The target is the carrier domain of tyrocidine synthase 2 from Brevibacillus parabrevis: APTTELEQKLVAIWEQILGVSPIGIQDHFFTLGGHSLKAIQLISRIQKECQADVPLRVLFEQPTIQALAAYVEGGE

The starting design is a 72-residue minibinder: MSEEERAEYIIDFDRELLELAKEAIENGDESIDMEIAIRFLKEQRDLLKEFEDNEEARELIAAVEEFLRENQ

Modelled complex:
């Protein structure tokens, strides 16, 4: 379950982009139907709503909300 | 995901990404954030170099480099 305000934001973003709910913070973006267009949309939304630039590498290496939230909060 | 499955997924992702970027320029598709798409292509070119033993990856690197040269 999402435990931070950032994780809650990311869940909402993922649900809107992927069209799937509920989404767990350990679910994999690409397993849930993520692909190139949706990845562009995701990173764009994170830049705008979370004020963070997330490299695509992070999404490939750790494709979960939990990992993205940790990256944005200050760690890889 | 196995290393082989990861490599195939990355290659397919990057092929789709390149096609999306080309179509967006050709059609003026504003739903694609081209700044982010181009950034992704640059990142993926560097990532694909980790798979240089794979012929599809080498071909895709060349195609991405050509696209970036033409559209920067």

The site is mostly helical. The target's Phe30, Leu37, Ala39, Ile40, Ile43, Leu56 and Phe60 form a hydrophobic surface, while its Ser36, Ser44, Lys48 and Asp53 offer polar partners. The binder meets it with helices 1 and 2 and the loop between them. All structures and effects on binding described here are computed predictions, not measurements.

## Round 1: F40K/E43F

Would F40K/E43F strengthen the binder's grip on the target? No, the predicted grip is far weaker.

In binder helix 2, Phe40 lies against the target's Ala39, Ile40, Ile43 and Leu56, while Glu43 touches target Pro55 and hydrogen-bonds to the backbone of target Leu56. After the edits, the binder cannot be placed reliably. Putting a charge in a hydrophobic patch and removing a hydrogen-bond acceptor could both be costly. Neither edit is kept.

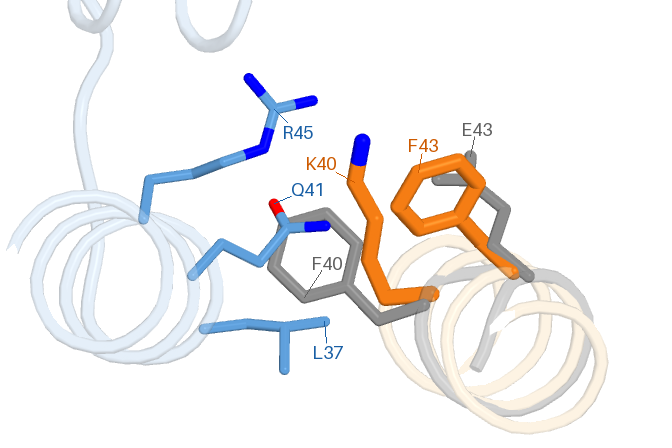
F40K/E43F, with the old binder overlaid on the new pose, old side chains in gray, new ones in orange, and target Leu37, Gln41 and Arg45 in blue. Dashes in these pictures mark polar contacts in a single prediction; a bond that most other predictions lack is treated as absent in the text.

## Round 2: I36M/I61V

Should you expect I36M/I61V to boost binding? No, expect little change.

In binder helix 2, Met36 keeps isoleucine's contacts with target Ile40 and Ile43, though not Ser44. Either side chain seems able to cover this hydrophobic spot. Binder position 61, in helix 3, has no lasting target contact before or after. The starting design stays.

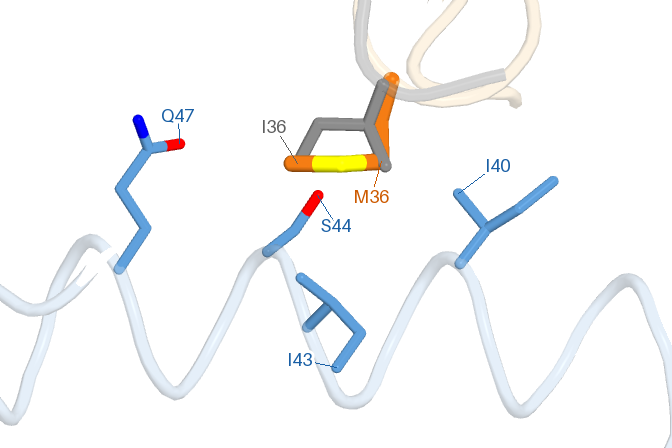
I36M with target Ile40, Ile43, Ser44 and Gln47.

## Round 3: F40M/E55K

Would the binder bind better or worse after F40M/E55K? Better, according to the prediction.

Binder Met40 meets target Ala39, Ile40, Ile43 and Leu56, just as phenylalanine does, and its flexible chain may fit among them more comfortably. Binder Asp33 also settles against target Ser44. Position 55, in binder helix 3, stays off the interface, but its contribution cannot be separated here. Both edits carry forward.

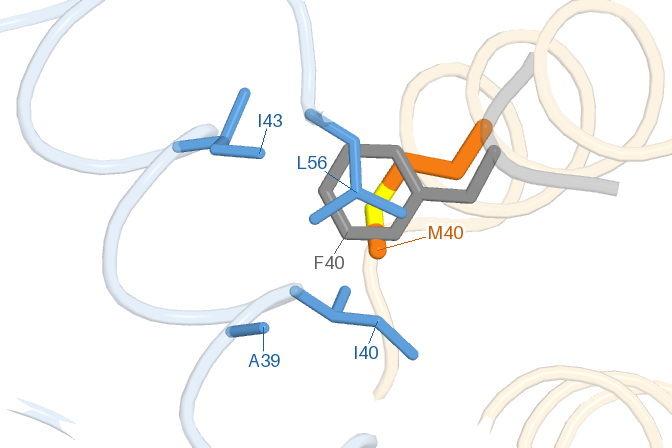
F40M with target Ala39, Ile40, Ile43 and Leu56.

## Round 4: E4K/E16D

How does E4K/E16D affect the bound state? Its modelled stability is essentially unaltered.

In binder helix 1, Glu16 hydrogen-bonds to target Ser36, which the shorter Asp16 only grazes, suggesting that this bond is dispensable. Binder position 4 makes no steady contact either way, although nearby Arg6 now approaches the like-charged target Arg57. The edits are dropped.

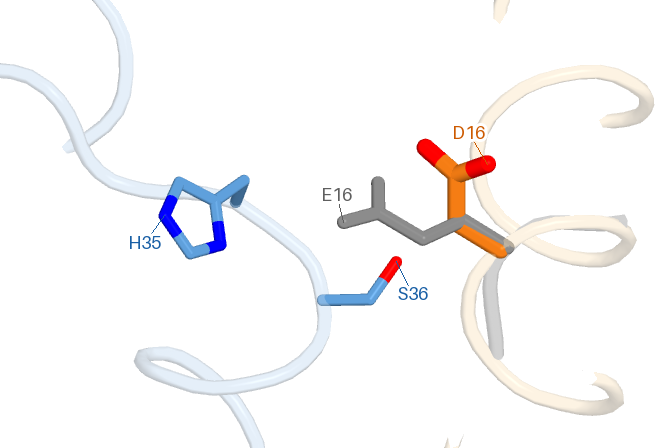
E16D with target His35 and Ser36.

## Round 5: Y9F/M40F

Is Y9F/M40F likely to hurt the interaction? No, it is predicted to stay about the same.

In the best design so far, Tyr9 of helix 1 rests on target Phe60, and Phe9 reaches target Phe30 as well. Restoring binder Phe40 preserves that position's partners, while binder Ile32 leaves target Ile40. The edits could be individually neutral or could offset each other. Neither is kept.

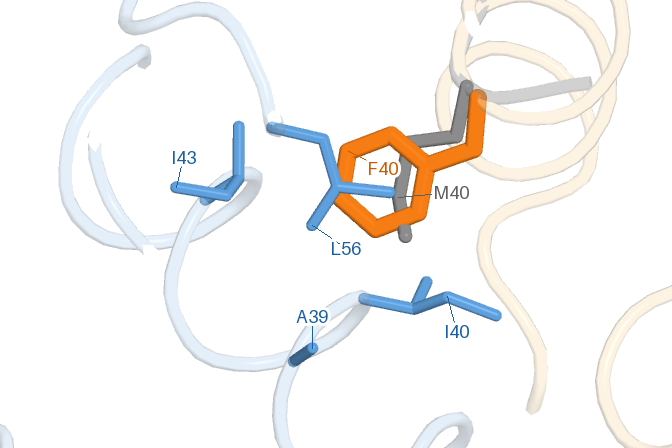
M40F with target Ala39, Ile40, Ile43 and Leu56.

## Round 6: Y9M/E16S

Would Y9M/E16S tighten the binder's hold? No, predicted binding stays roughly where it is.

Binder Met9 takes over tyrosine's contact with target Phe60. Binder Ser16 still hydrogen-bonds to target Ser36, though without glutamate's packing. Each replacement appears to do much of its predecessor's job, and neither carries forward.

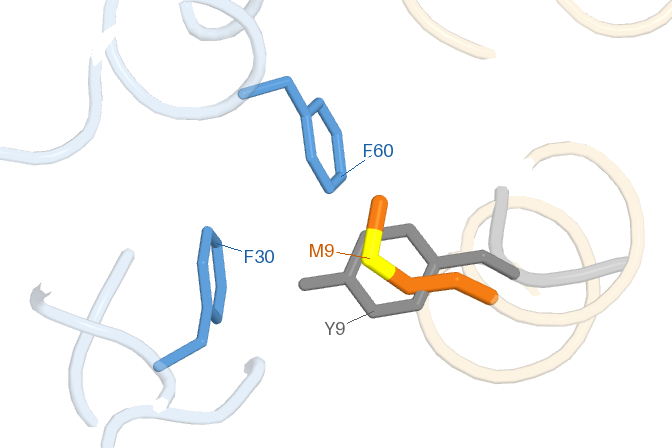
Y9M with target Phe30 and Phe60.

## Round 7: E16D/I32V

Should you expect a boost from E16D/I32V? No, expect similar binding.

Binder Asp16 again loses the hydrogen bond to target Ser36. In the binder's loop, Val32 only brushes target Leu37 and Ile40, which the longer isoleucine sits against. Binder Leu20 and Ala37 gain contact with target Ile40, perhaps compensating. The best design so far is unchanged.

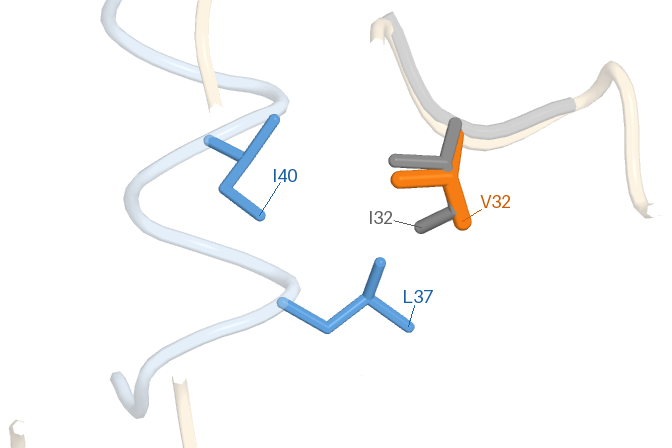
I32V with target Leu37 and Ile40.

## Round 8: L20I

Would binding be better or worse after L20I? It is predicted to be better.

In binder helix 1, Ile20 touches target Ser36 and Leu37, as leucine does. Elsewhere, binder Arg39 gains a hydrogen bond to the backbone of target Val54, and binder Ile32 withdraws from target Leu37 and Ile40. Isoleucine branches closer to the backbone and may seat the helix differently, but the contacts give no clear explanation. The edit is kept.

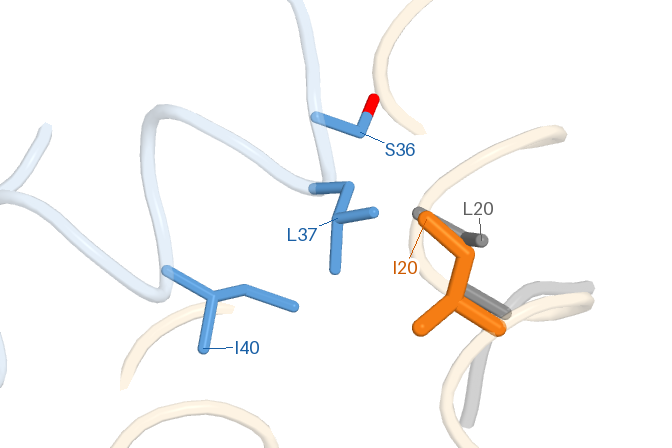
L20I with target Ser36, Leu37 and Ile40.

## Round 9: R39T

How would you characterise the impact of R39T on the bound state? The computed stability is about the same.

In binder helix 2, Arg39 forms a salt bridge with target Asp53 and bonds to the backbone of target Val54. The short Thr39 does neither. A new salt bridge between binder Glu43 and target Arg57 may make up the difference, or the arginine may simply contribute little. Arg39 stays.

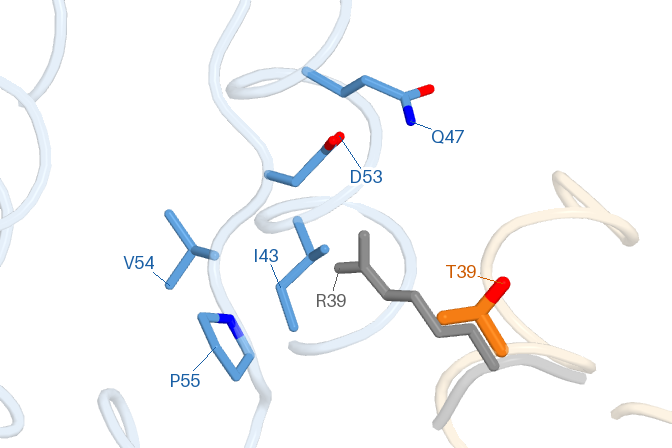
R39T with target Ile43, Gln47, Asp53, Val54 and Pro55.

## Round 10: Y9F/E52P

Is Y9F/E52P likely to hurt the interaction? No, it is predicted to help.

Binder Tyr9 at this stage touches target Phe30, whereas Phe9 spans target Phe30 and Phe60. A ring without the hydroxyl may suit this aromatic patch. Pro52 has no steady target contact, like the glutamate it replaces, but could stiffen its binder loop. Neither edit can take sole credit, and both carry forward.

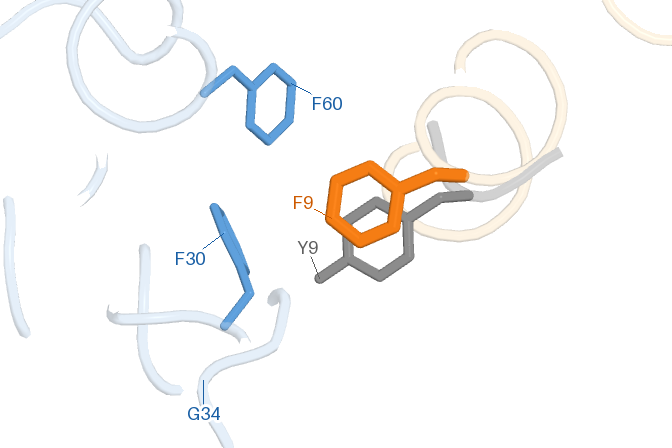
Y9F with target Phe30, Gly34 and Phe60.

## Round 11: D33H

Would D33H strengthen the grip? No, it weakens the predicted grip.

In the best design so far, loop residue Asp33 hydrogen-bonds to target Ser44 and forms a salt bridge with target Lys48. His33 still touches the serine but makes neither bond, probably because a bulkier, largely neutral ring cannot stand in for a carboxylate. Binder Ile36 and Met40 also lose some packing. The edit is dropped.

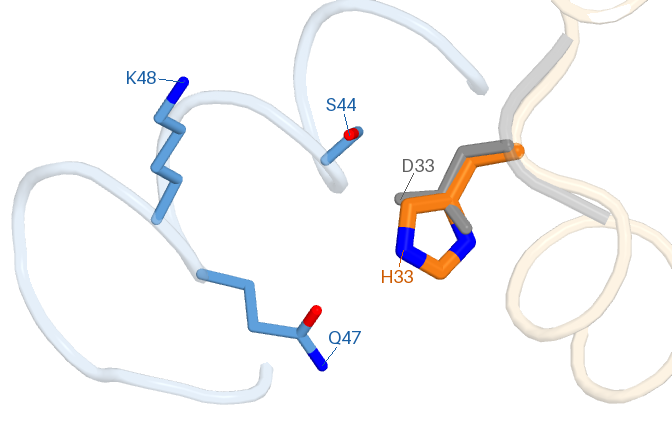
D33H with target Ser44, Gln47 and Lys48.

## Round 12: E16D/I20P

Should you expect E16D/I20P to boost binding? No, expect a steep decline.

Binder Pro20 keeps contact with target Leu37 but loses Ser36. Binder Asp16 makes a backbone hydrogen bond with that serine, while binder Phe13 loses its own, and the salt bridge to target Lys48 disappears. Since E16D is tolerated in earlier rounds, the likelier cause is proline, which lacks a backbone NH and may distort helix 1. Both edits are discarded.

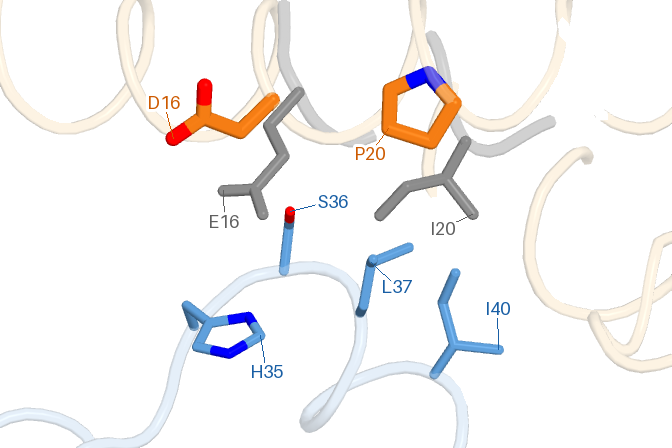
E16D/I20P with target His35, Ser36, Leu37 and Ile40.

## Round 13: D33Q

Would the binder bind better or worse after D33Q? Worse, as modelled.

Like histidine, binder Gln33 touches target Ser44 without aspartate's hydrogen bond or its salt bridge to target Lys48. New contacts from binder Phe13 and Glu16 to target His35 apparently do not compensate. Both replacements suggest that this loop position needs a short, negatively charged side chain. Asp33 stays.

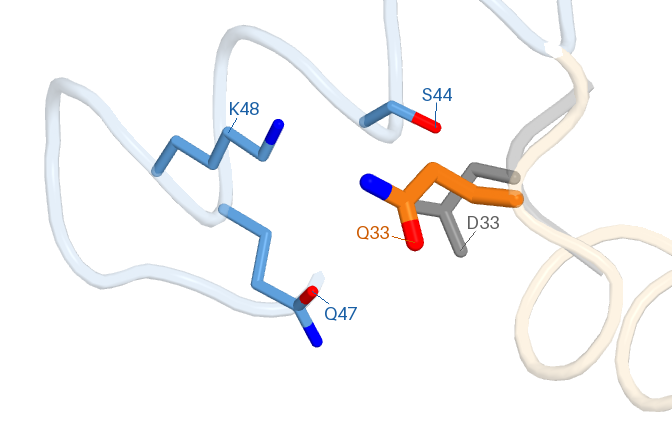
D33Q with target Ser44, Gln47 and Lys48.

## Round 14: M40F

What does M40F alone do to the bound state? It is predicted to destabilise it.

Binder Phe40 meets the same target residues as methionine, but the salt bridge from binder Asp33 to target Lys48 is lost. The rigid ring may shift how the binder sits. This isolates a preference for methionine in the current design and suggests that Y9F may mask the cost in round 5. Met40 stays.

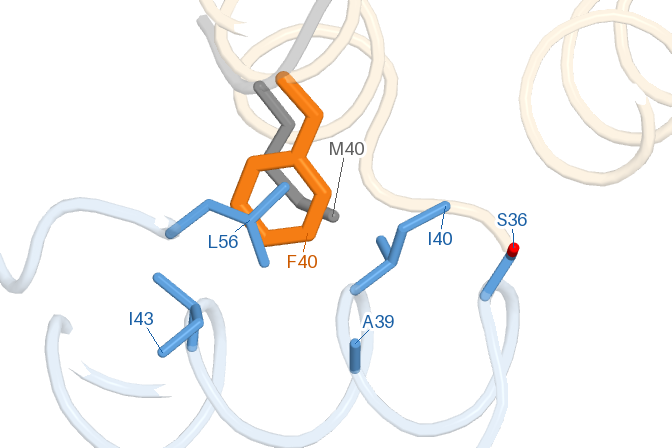
M40F with target Ser36, Ala39, Ile40, Ile43 and Leu56.

## Round 15: L17H

Is L17H likely to hurt the interaction? Yes, it is predicted to hurt it badly.

In binder helix 1, His17 keeps leucine's contact with target Ile40 and adds a hydrogen bond to target Ser36. However, binder Phe13 and Glu16 lose their bonds to that serine, and the salt bridge to target Lys48 breaks. A polar ring here seems to disrupt more than it adds. The edit is dropped.

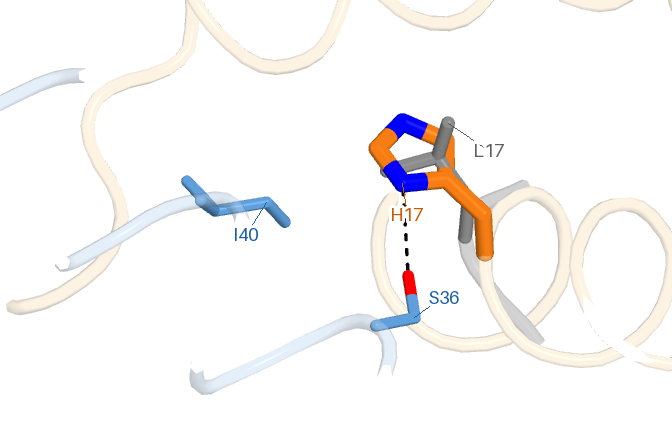
L17H with target Ser36 and Ile40.

## Round 16: F13Y/E16L

Would F13Y/E16L strengthen the binder's hold? No, the predicted hold is much weaker.

Phe13, in binder helix 1, nestles among target Phe30, Ser36, Ala39, Leu56 and Phe60, while binder Glu16 bonds to that serine. The edited binder has no trustworthy placement, so its contacts are unknown. Position 16 tolerates aspartate and serine, which casts suspicion on burying tyrosine's hydroxyl, though the nonpolar Leu16 may share the blame. Neither edit is kept.

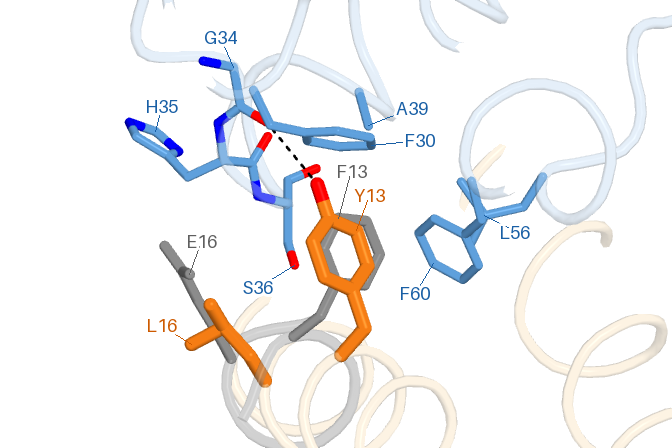
F13Y/E16L with target Phe30, Gly34, His35, Ser36, Ala39, Leu56 and Phe60.

## What the target favors

The best design overall carries Y9F/L20I/F40M/E52P/E55K: MSEEERAEFIIDFDRELLEIAKEAIENGDESIDMEIAIRMLKEQRDLLKEFPDNKEARELIAAVEEFLRENQ

Its predicted binding is far better than that of the starting design, with moderate confidence in the modelled interface.

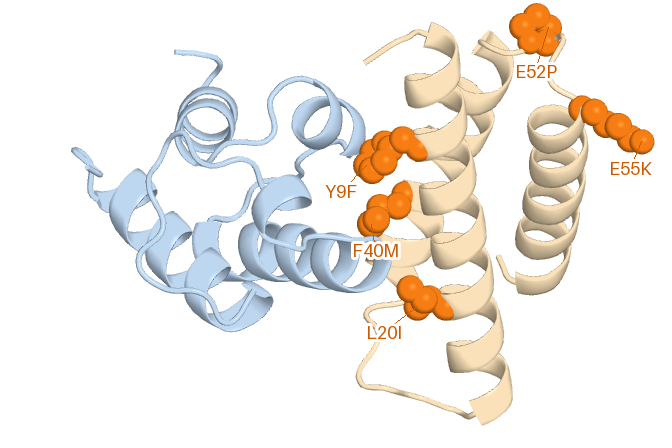
The final complex, with the target in pale blue, the binder in pale orange and side chains that differ from the start as orange spheres.

The predictions favor a hydrophobic binder face with well-placed polar anchors. On helix 1, Phe9 and Phe13 cover target Phe30 and Phe60, Leu17 meets target Ile40, and Ile20 does better than leucine beside target Ser36 and Leu37. On helix 2, Ile36 and Met40 cover target Ile40 and Ile43, with flexible methionine preferred to phenylalanine at binder position 40. Binder Glu43, Gln44 and Leu47 extend the interface over target Pro55, Leu56 and Phe60, though none is tested alone.

The best-supported polar anchor is binder Asp33, facing target Ser44 and Lys48, whereas the bonds from binder Glu16 and Arg39 appear replaceable. The predictions disfavor histidine or glutamine at binder position 33 and histidine at 17. Paired edits also warn against proline within helix 1, lysine at 40 with phenylalanine at 43, and tyrosine at 13 with leucine at 16.